A proline juts from a loop at one edge of this binding site, with a patch of leucines beside it and a glutamate-bearing loop beyond. The target is a glyoxalase-like domain-containing protein, and its partner here was a helical minibinder of 68 residues. Every structure and binding outcome below was computed, not measured.

Target sequence: MTQPPASPAPGPSGAPENRETQETREASGAPVAPLHWKLVIDAVDPHAQADFWAAALGYTVEDNGPLVERLLGLGAVPADLTVEHRGRRAFRDLIAVRHPDDPYEEESGTGLGRRLLFQRVPEVKTVKNRLHLDLHPGEGRREEEVRRLERLGAKVLRHVREPAGSWCVMTDPEGNEYCVH

Starting binder: MEEFSDEELERRAEEASKRYGSAIEAIHETATAFFREHPGDPVALENLRKIAIRILRKAGLDKYLEKQ

Co-folded model of the target and the binder:
């Protein structure tokens, strides 16, 4: 059985923890507050990957449009490092998907909970992942979910059956491995 | 907020550039914090613009600003 998903707690950004609170805990010997985190995934085409993973997970692609427009107006970001994607202005090389039920910063679109951030890199993937997602569609729903994911552009690598359980190993459109249970 | 000195602008740009995985992420996160903490403050907007330009410069991306 694979480990639970990498984000059992709220995402790394936005949870408030002021300096005085941390210092008081450390001085008294109290445990350190849990760290915020998000998963960053390198991609050759971050917008296509974000579209795939949003559809795959039922997540929302972040709308950075108002932020990007403000930065363009300030001269704080070059127009060449922005694009229009699905009718909205976005950063060319950076986009995230967030869980639709989690809080987010309305002005920037930034998710404050469960979040995958895709960032552009020039390199194509050449070796297997050392980290992967496990998807849990629910009892008896694996085959249907695998077919749905294939229609979105995923591929099946193999089906696994063991005494402890069964799952399907798949790749996303850029070849990143994950499991469907 | 107050206008930042060149030293303070540089310190903040350097910190953001080291903290995040790319110039665009650094600008995104810095801008989000500035808009939340200093809504509508024209001094904060000018400080943010200057920090962003320094972040772009550190990443070799300032050449894209020449047409603007």
């Amino acid at each position: 059985m694979t480990q639970p998903p990498a984000s059992p707690a709220p995402g790394p950004s936005g949870a408030p923890e002021n300096r005085e609170t941390q210092e008081t805990r450390e001085a008294s010997g109290a445990p350190v507050a849990p760290l915020h985190w998000k998963l960053v995934i390198d991609a050759v085409d971050p917008h296509a990957q974000a579209d795939f993973w949003a559809a795959a997970l039922g997540y929302t692609v972040e709308d950075n449009g108002p932020l990007v427009e403000r930065l363009l107006g300030l001269g704080a970001v070059p127009a060449d490092l922005t694009v229009e994607h699905r009718g909205r202005r976005a950063f060319r090389d950076l986009i995230a998907v967030r869980h639709p039920d989690d809080p987010y910063e309305e002005e920037s679109g930034t998710g404050l909970g469960r979040r995958l951030l895709f960032q552009r890199v020039p390199e194509v993937k050449t070796v297997k992942n050392r980290l992967h997602l496990d998807l849990h569609p629910g009892e008896g729903r694996r085959e249907e979910e695998v077919r749905r994911l294939e229609r979105l552009g995923a591929k099946v690598l193999r089906h696994v059956r063991e005494p402890a359980g069964s799952w399907c190993v798949m790749t996303d459109p850029e070849g990143n491995e994950y499991c469907v249970h | 907020m107050e206008e930042f000195s060149d030293e303070e602008l540089e310190r903040r740009a350097e910190e953001a550039s080291k903290r995040y995985g790319s110039a665009i992420e650094a600008i995104h996160e810095t801008a989000t914090a500035f808009f939340r903490e200093h809504p509508g403050d024209p001094v904060a907007l000018e400080n943010l613009r200057k920090i962003a330009i320094r972040i772009l410069r550190k990443a070799g991306l300032d050449k894209y600003l020449e047409k603007q």

The binder's second helix lay across the target's Leu67, Leu71 and Phe91, while its third and fourth met the loop holding that proline, Pro78. Each variant was compared with the baseline, the best design up to that point.

## Variant 1: A52W

Predicted binding strength for A52W was far lower than for the starting design. The binder's Ala52, in helix 3, had rested against the target's Ala76. With tryptophan, no reliable bound arrangement emerged, suggesting too little room for a double ring.

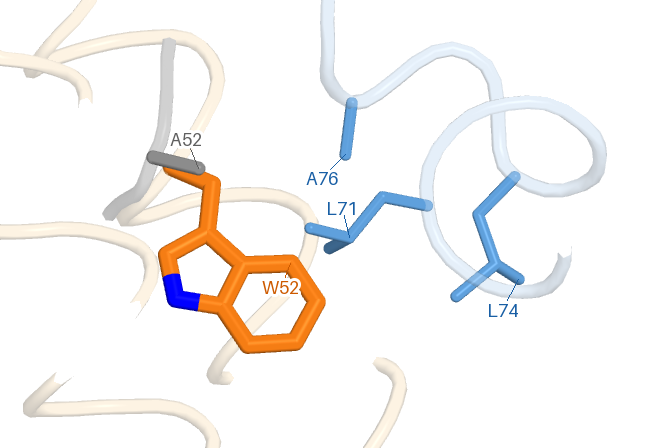
A52W near the target's Leu71, Leu74 and Ala76, with the old side chain gray, the new one orange and target residues blue. These views use one predicted model apiece and draw its polar contacts as dashes; the text follows the consensus of the predictions, so the two can differ.

## Variant 2: Y64L

Here Y64L raised predicted binding and became the baseline. In binder helix 4, tyrosine had touched the target's Pro78, Asp80 and Leu81. Leucine kept the two nonpolar partners and let go of the aspartate, while the binder's Leu65 gained the target's Val77. A smaller, purely nonpolar side chain may settle better against this loop.

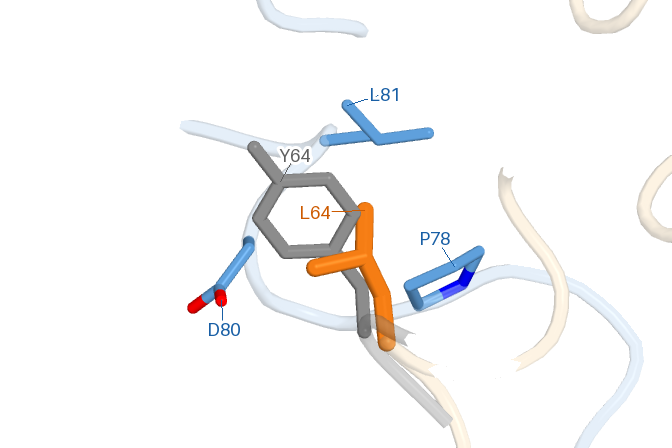
Y64L beside the target's Pro78, Asp80 and Leu81.

## Variant 3: G21K

Next came G21K, which helped modelled binding and was carried forward. The binder's Gly21, in a loop, had no consistent target contact, and lysine only grazed the target's Val40 and Gln119. Such light contact explains little; replacing a flexible glycine may have steadied the approach to helix 2.

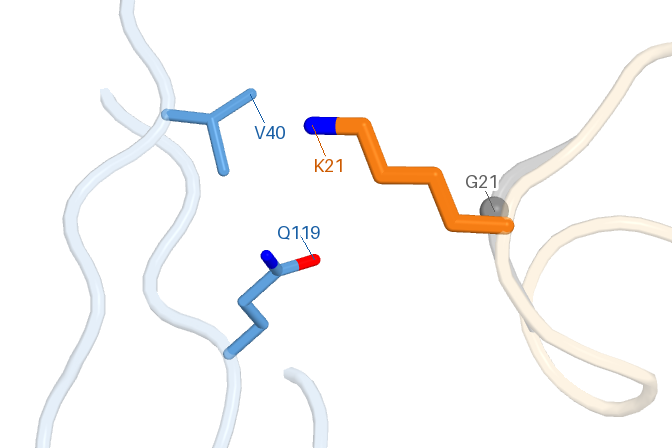
G21K with the target's Val40 and Gln119.

## Variant 4: L61S

L61S was flagged for a large predicted affinity loss. The binder's Leu61, in helix 4, had only brushed the target's Pro78 and Leu81. Serine held neither, and the binder's Leu64 and Gln68 also lost contacts with that loop. The leucine may brace this helix in a way a small polar residue cannot.

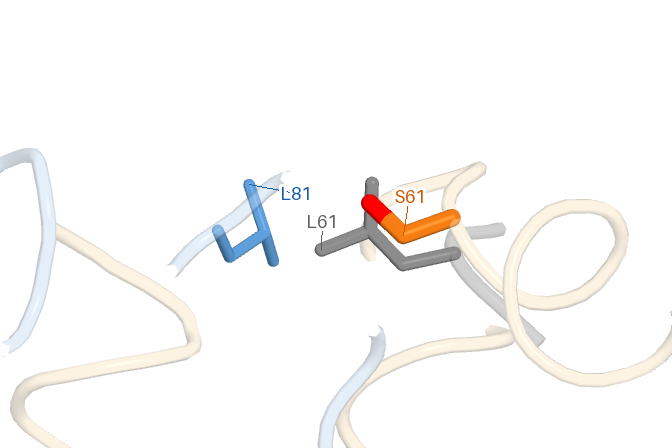
L61S near the target's Leu81.

## Variant 5: H28Q

The predicted affinity with H28Q roughly equalled the baseline's. Like histidine, glutamine in binder helix 2 lay against the target's Leu67 and Phe91 and hydrogen-bonded to Thr110. Contacts shifted elsewhere, but either polar side chain apparently could do this job. Histidine stayed.

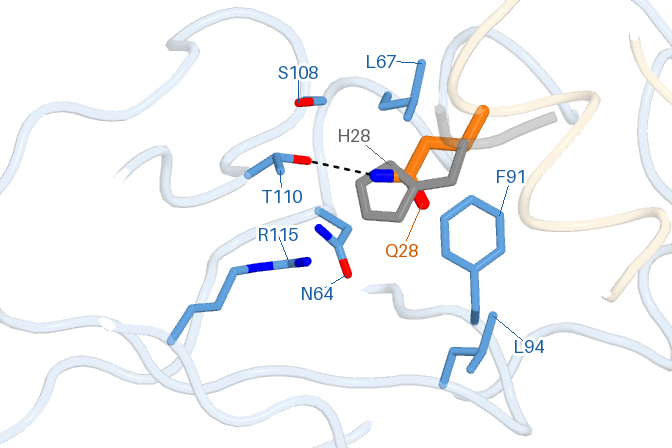
H28Q among target residues including Leu67, Phe91 and Thr110.

## Variant 6: R36V

Computed binding strength for R36V was about level with the baseline, so it was not adopted. Arginine in binder helix 2 had leaned on the target's Glu105 and Leu112, whereas valine reached only Glu105. Neither the long reach nor the positive charge seemed essential.

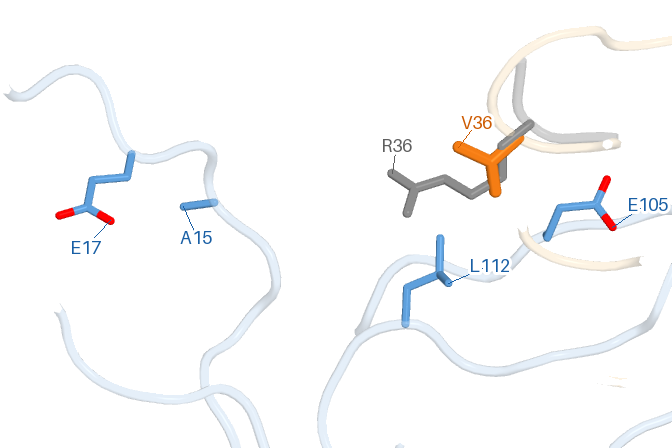
R36V with target residues including Glu105 and Leu112.

## Variant 7: F34L

Here F34L increased predicted binding, joining Y64L and G21K in the baseline. Neither side chain at this helix 2 position made steady contact with the target. Elsewhere, the backbone of the binder's Gly40 gained a hydrogen bond to the target's Glu107, and binder His28 left target Leu67. The benefit was presumably indirect, perhaps through the binder's own packing.

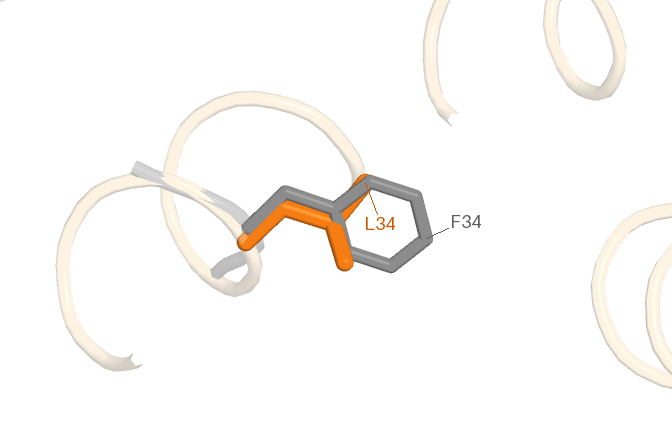
F34L, with no target residue close enough to be drawn.

## Variant 8: L45E

Turning to L45E, the mutation hurt modelled binding. Leucine in binder helix 3 had packed against the target's Arg70 and Leu74. Glutamate kept both and added a salt bridge to Arg70, although the binder's Glu29 and Thr32 lost polar contacts. The new ion pair may not have repaid the cost of putting a charge beside a leucine.

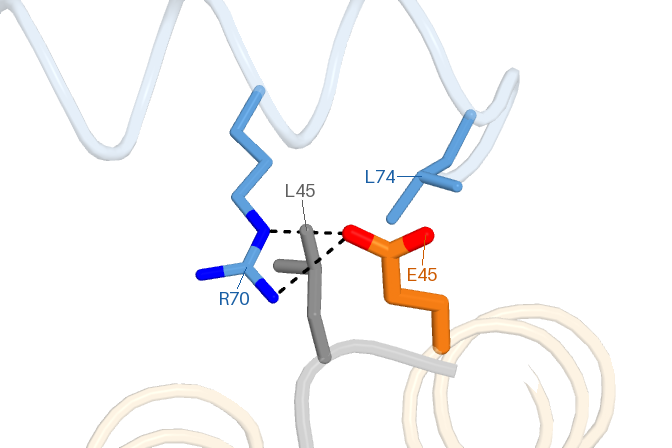
L45E against the target's Arg70 and Leu74.

## Variant 9: F35Y

F35Y drew a flag for a predicted drop in affinity. The binder's Phe35, in helix 2, had nestled among the target's Leu67, Glu105, Glu107 and Ser108. Tyrosine lost Ser108, and the hydrogen bond from binder Gly40 to target Glu107 disappeared. The added hydroxyl may have disturbed a close fit.

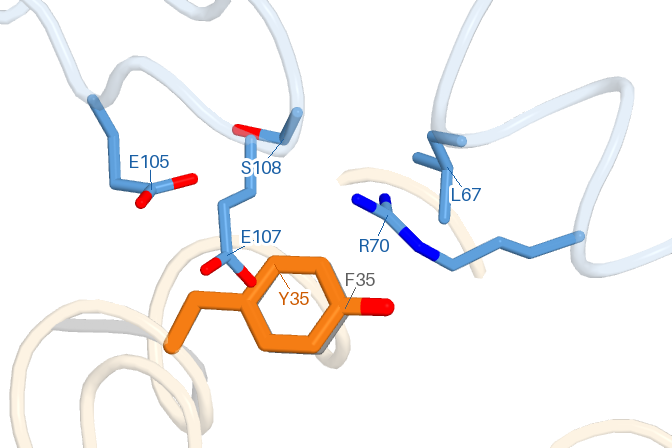
F35Y amid the target's Leu67, Arg70, Glu105, Glu107 and Ser108.

## Variant 10: K21H

The expected affinity with K21H about matched the baseline's, and lysine stayed. Lysine in this binder loop had skimmed the target's Val40 and Gln119; histidine skimmed only Gln119. The earlier gain over glycine therefore probably did not depend on lysine's particular shape or charge.

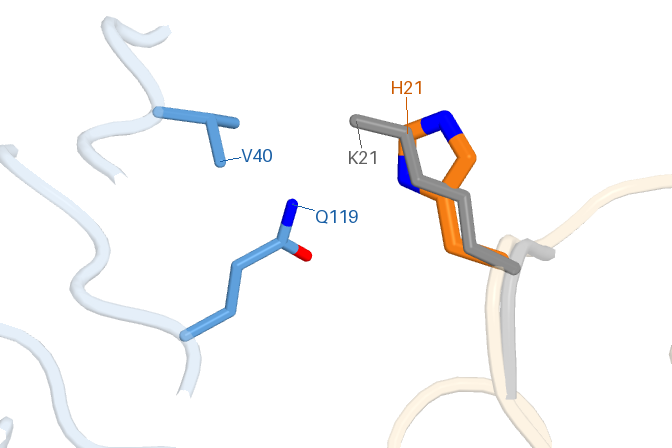
K21H near the target's Val40 and Gln119.

## Variant 11: A52Y

Binding strength for A52Y was predicted to fall far below the baseline. The binder's Ala52 had by now only a faint contact with the target's Ala76, yet tyrosine, like tryptophan, left no dependable model of the complex. Both results suggest a gap too narrow for an aromatic ring.

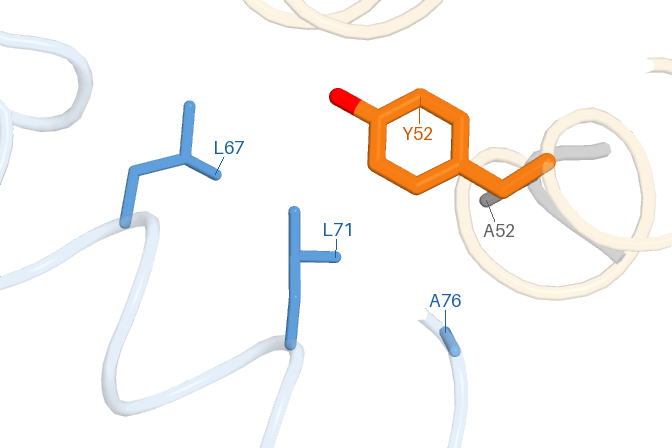
A52Y near the target's Leu67, Leu71 and Ala76.

## Variant 12: A31Y

Here A31Y sharply lowered computed binding. Alanine in binder helix 2 had sat against the target's Leu67. Tyrosine also reached Glu107 and Arg70, hydrogen-bonding to the latter. But the binder's Glu25, His28 and Glu29 lost their respective contacts with the target's Leu94, Phe91 and Arg115, as though the ring had pried the helix out of place.

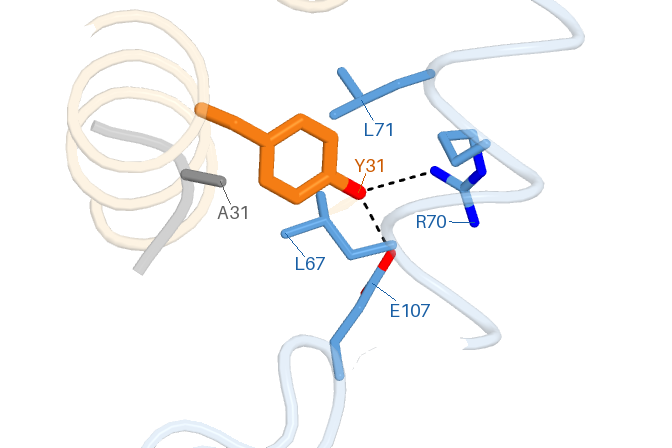
A31Y with the target's Leu67, Arg70, Leu71 and Glu107.

## Variant 13: G40P

As for G40P, it made little difference to predicted binding and was not kept. Glycine in this binder loop had offered a backbone hydrogen bond to the target's Glu107. Proline, which has no backbone NH, instead packed against the target's Arg70 and Glu107, apparently an even trade.

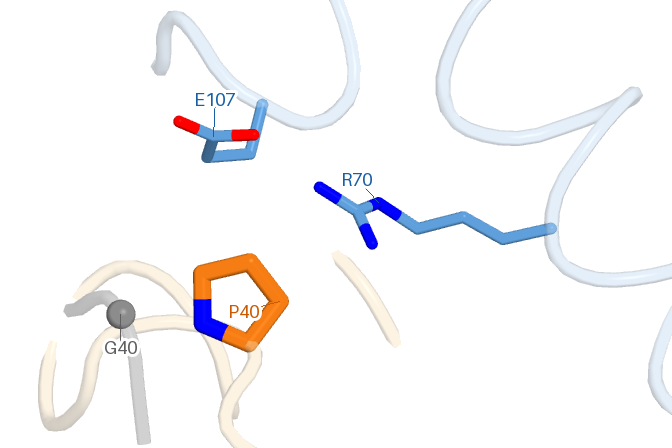
G40P beside the target's Arg70 and Glu107.

## Variant 14: I53L

I53L registered as roughly neutral for predicted affinity, leaving the baseline unchanged. Isoleucine in binder helix 3 had packed on the target's Ala76, while leucine lightly touched Gly75 and Ala76. This spot seemed to accept either branching pattern.

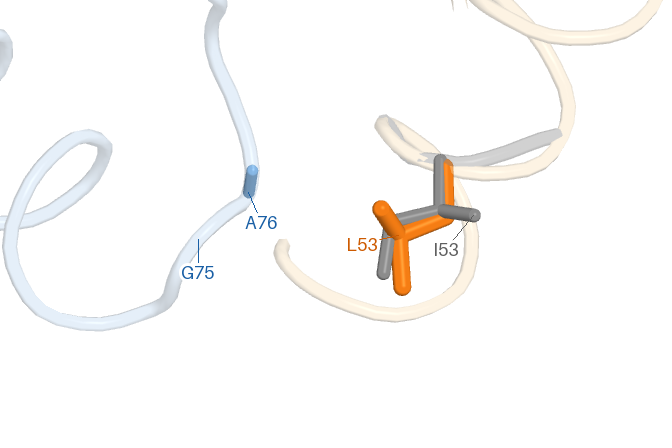
I53L next to the target's Gly75 and Ala76.

## Variant 15: L65D

The modelled affinity with L65D trailed the baseline's by a wide margin. Leucine in binder helix 4 had covered the target's Ala76, Val77 and Pro78. Aspartate held none of them, and the binder's Gln68 lost its grip on the same loop. A short, charged side chain is likely a poor match for that nonpolar stretch.

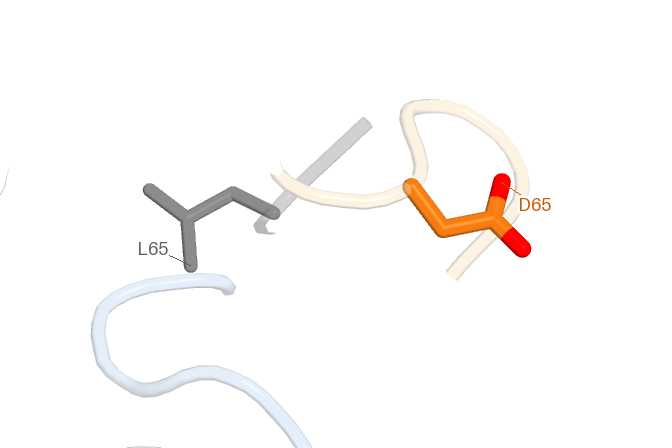
L65D, with the old binder laid onto the new pose and no target residue near enough to be drawn.

## Variant 16: P39Q

Predicted binding strength for P39Q was lower than for the baseline. Proline in this binder loop had just reached the target's Glu107, and glutamine grazed both Glu105 and Glu107. The contacts do not explain the loss, though proline's rigidity may help shape the turn.

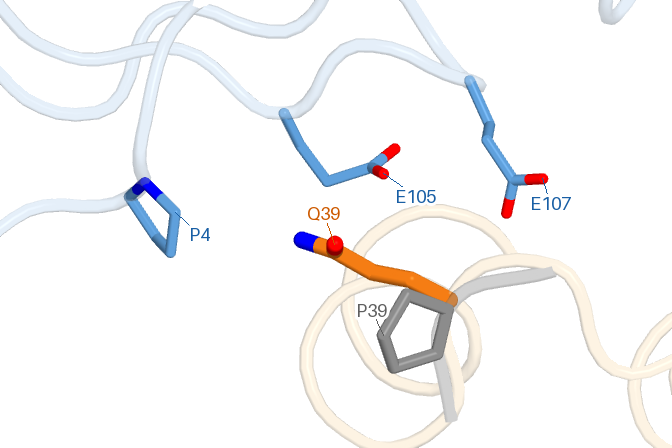
P39Q with target residues including Glu105 and Glu107.

## Variant 17: L56I

Here L56I kept expected binding about steady, and leucine stayed. Both side chains, in binder helix 3, packed against the target's Pro78, so the nonpolar contact survived. The binder's Glu25 and Glu29 lost their salt bridges to the target's Lys38 and Arg115 at no evident cost.

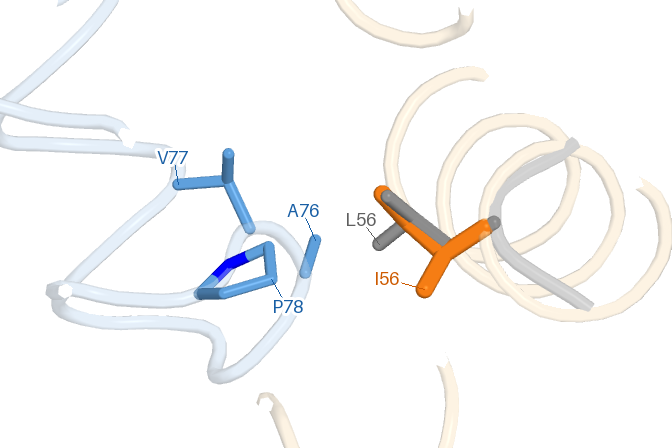
L56I by the target's Ala76, Val77 and Pro78.

## What the target wants

The best design carried G21K, F34L and Y64L. It was predicted to bind far better than the starting binder, with a confidently modelled interface.

Final binder: MEEFSDEELERRAEEASKRYKSAIEAIHETATALFREHPGDPVALENLRKIAIRILRKAGLDKLLEKQ

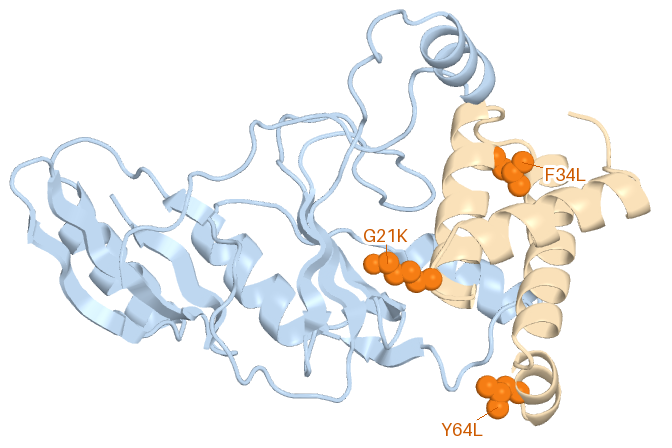
The final complex, with the target pale blue, the binder pale orange and the side chains that differ from the start as orange spheres.

The predictions favor aliphatic side chains around the target's Ala76 to Pro78 loop: leucine at binder positions 64 and 65, leucine or isoleucine at 53 and 56, and a supporting leucine at 61. Leucine was also preferred to glutamate at binder position 45, facing the target's Arg70 and Leu74.

Along helix 2, the models favor phenylalanine over tyrosine at binder position 35, and histidine or glutamine at 28 to hydrogen-bond with the target's Thr110. The binder's Ile24 and Ile27 covered target leucines and Thr32 hydrogen-bonded to the target's Ser108 and Thr110, but none of the three was varied. At or beyond the interface's edge, the binder did better in the predictions with lysine or histidine at 21, leucine at 34 and proline at 39.

The predictions argue most strongly against aromatic rings in place of the binder's Ala31 and Ala52, and against small polar or charged residues in place of its Leu61 and Leu65. An extra salt bridge or hydrogen bond did not guarantee better predicted binding, and a close, mostly nonpolar fit appeared to matter more.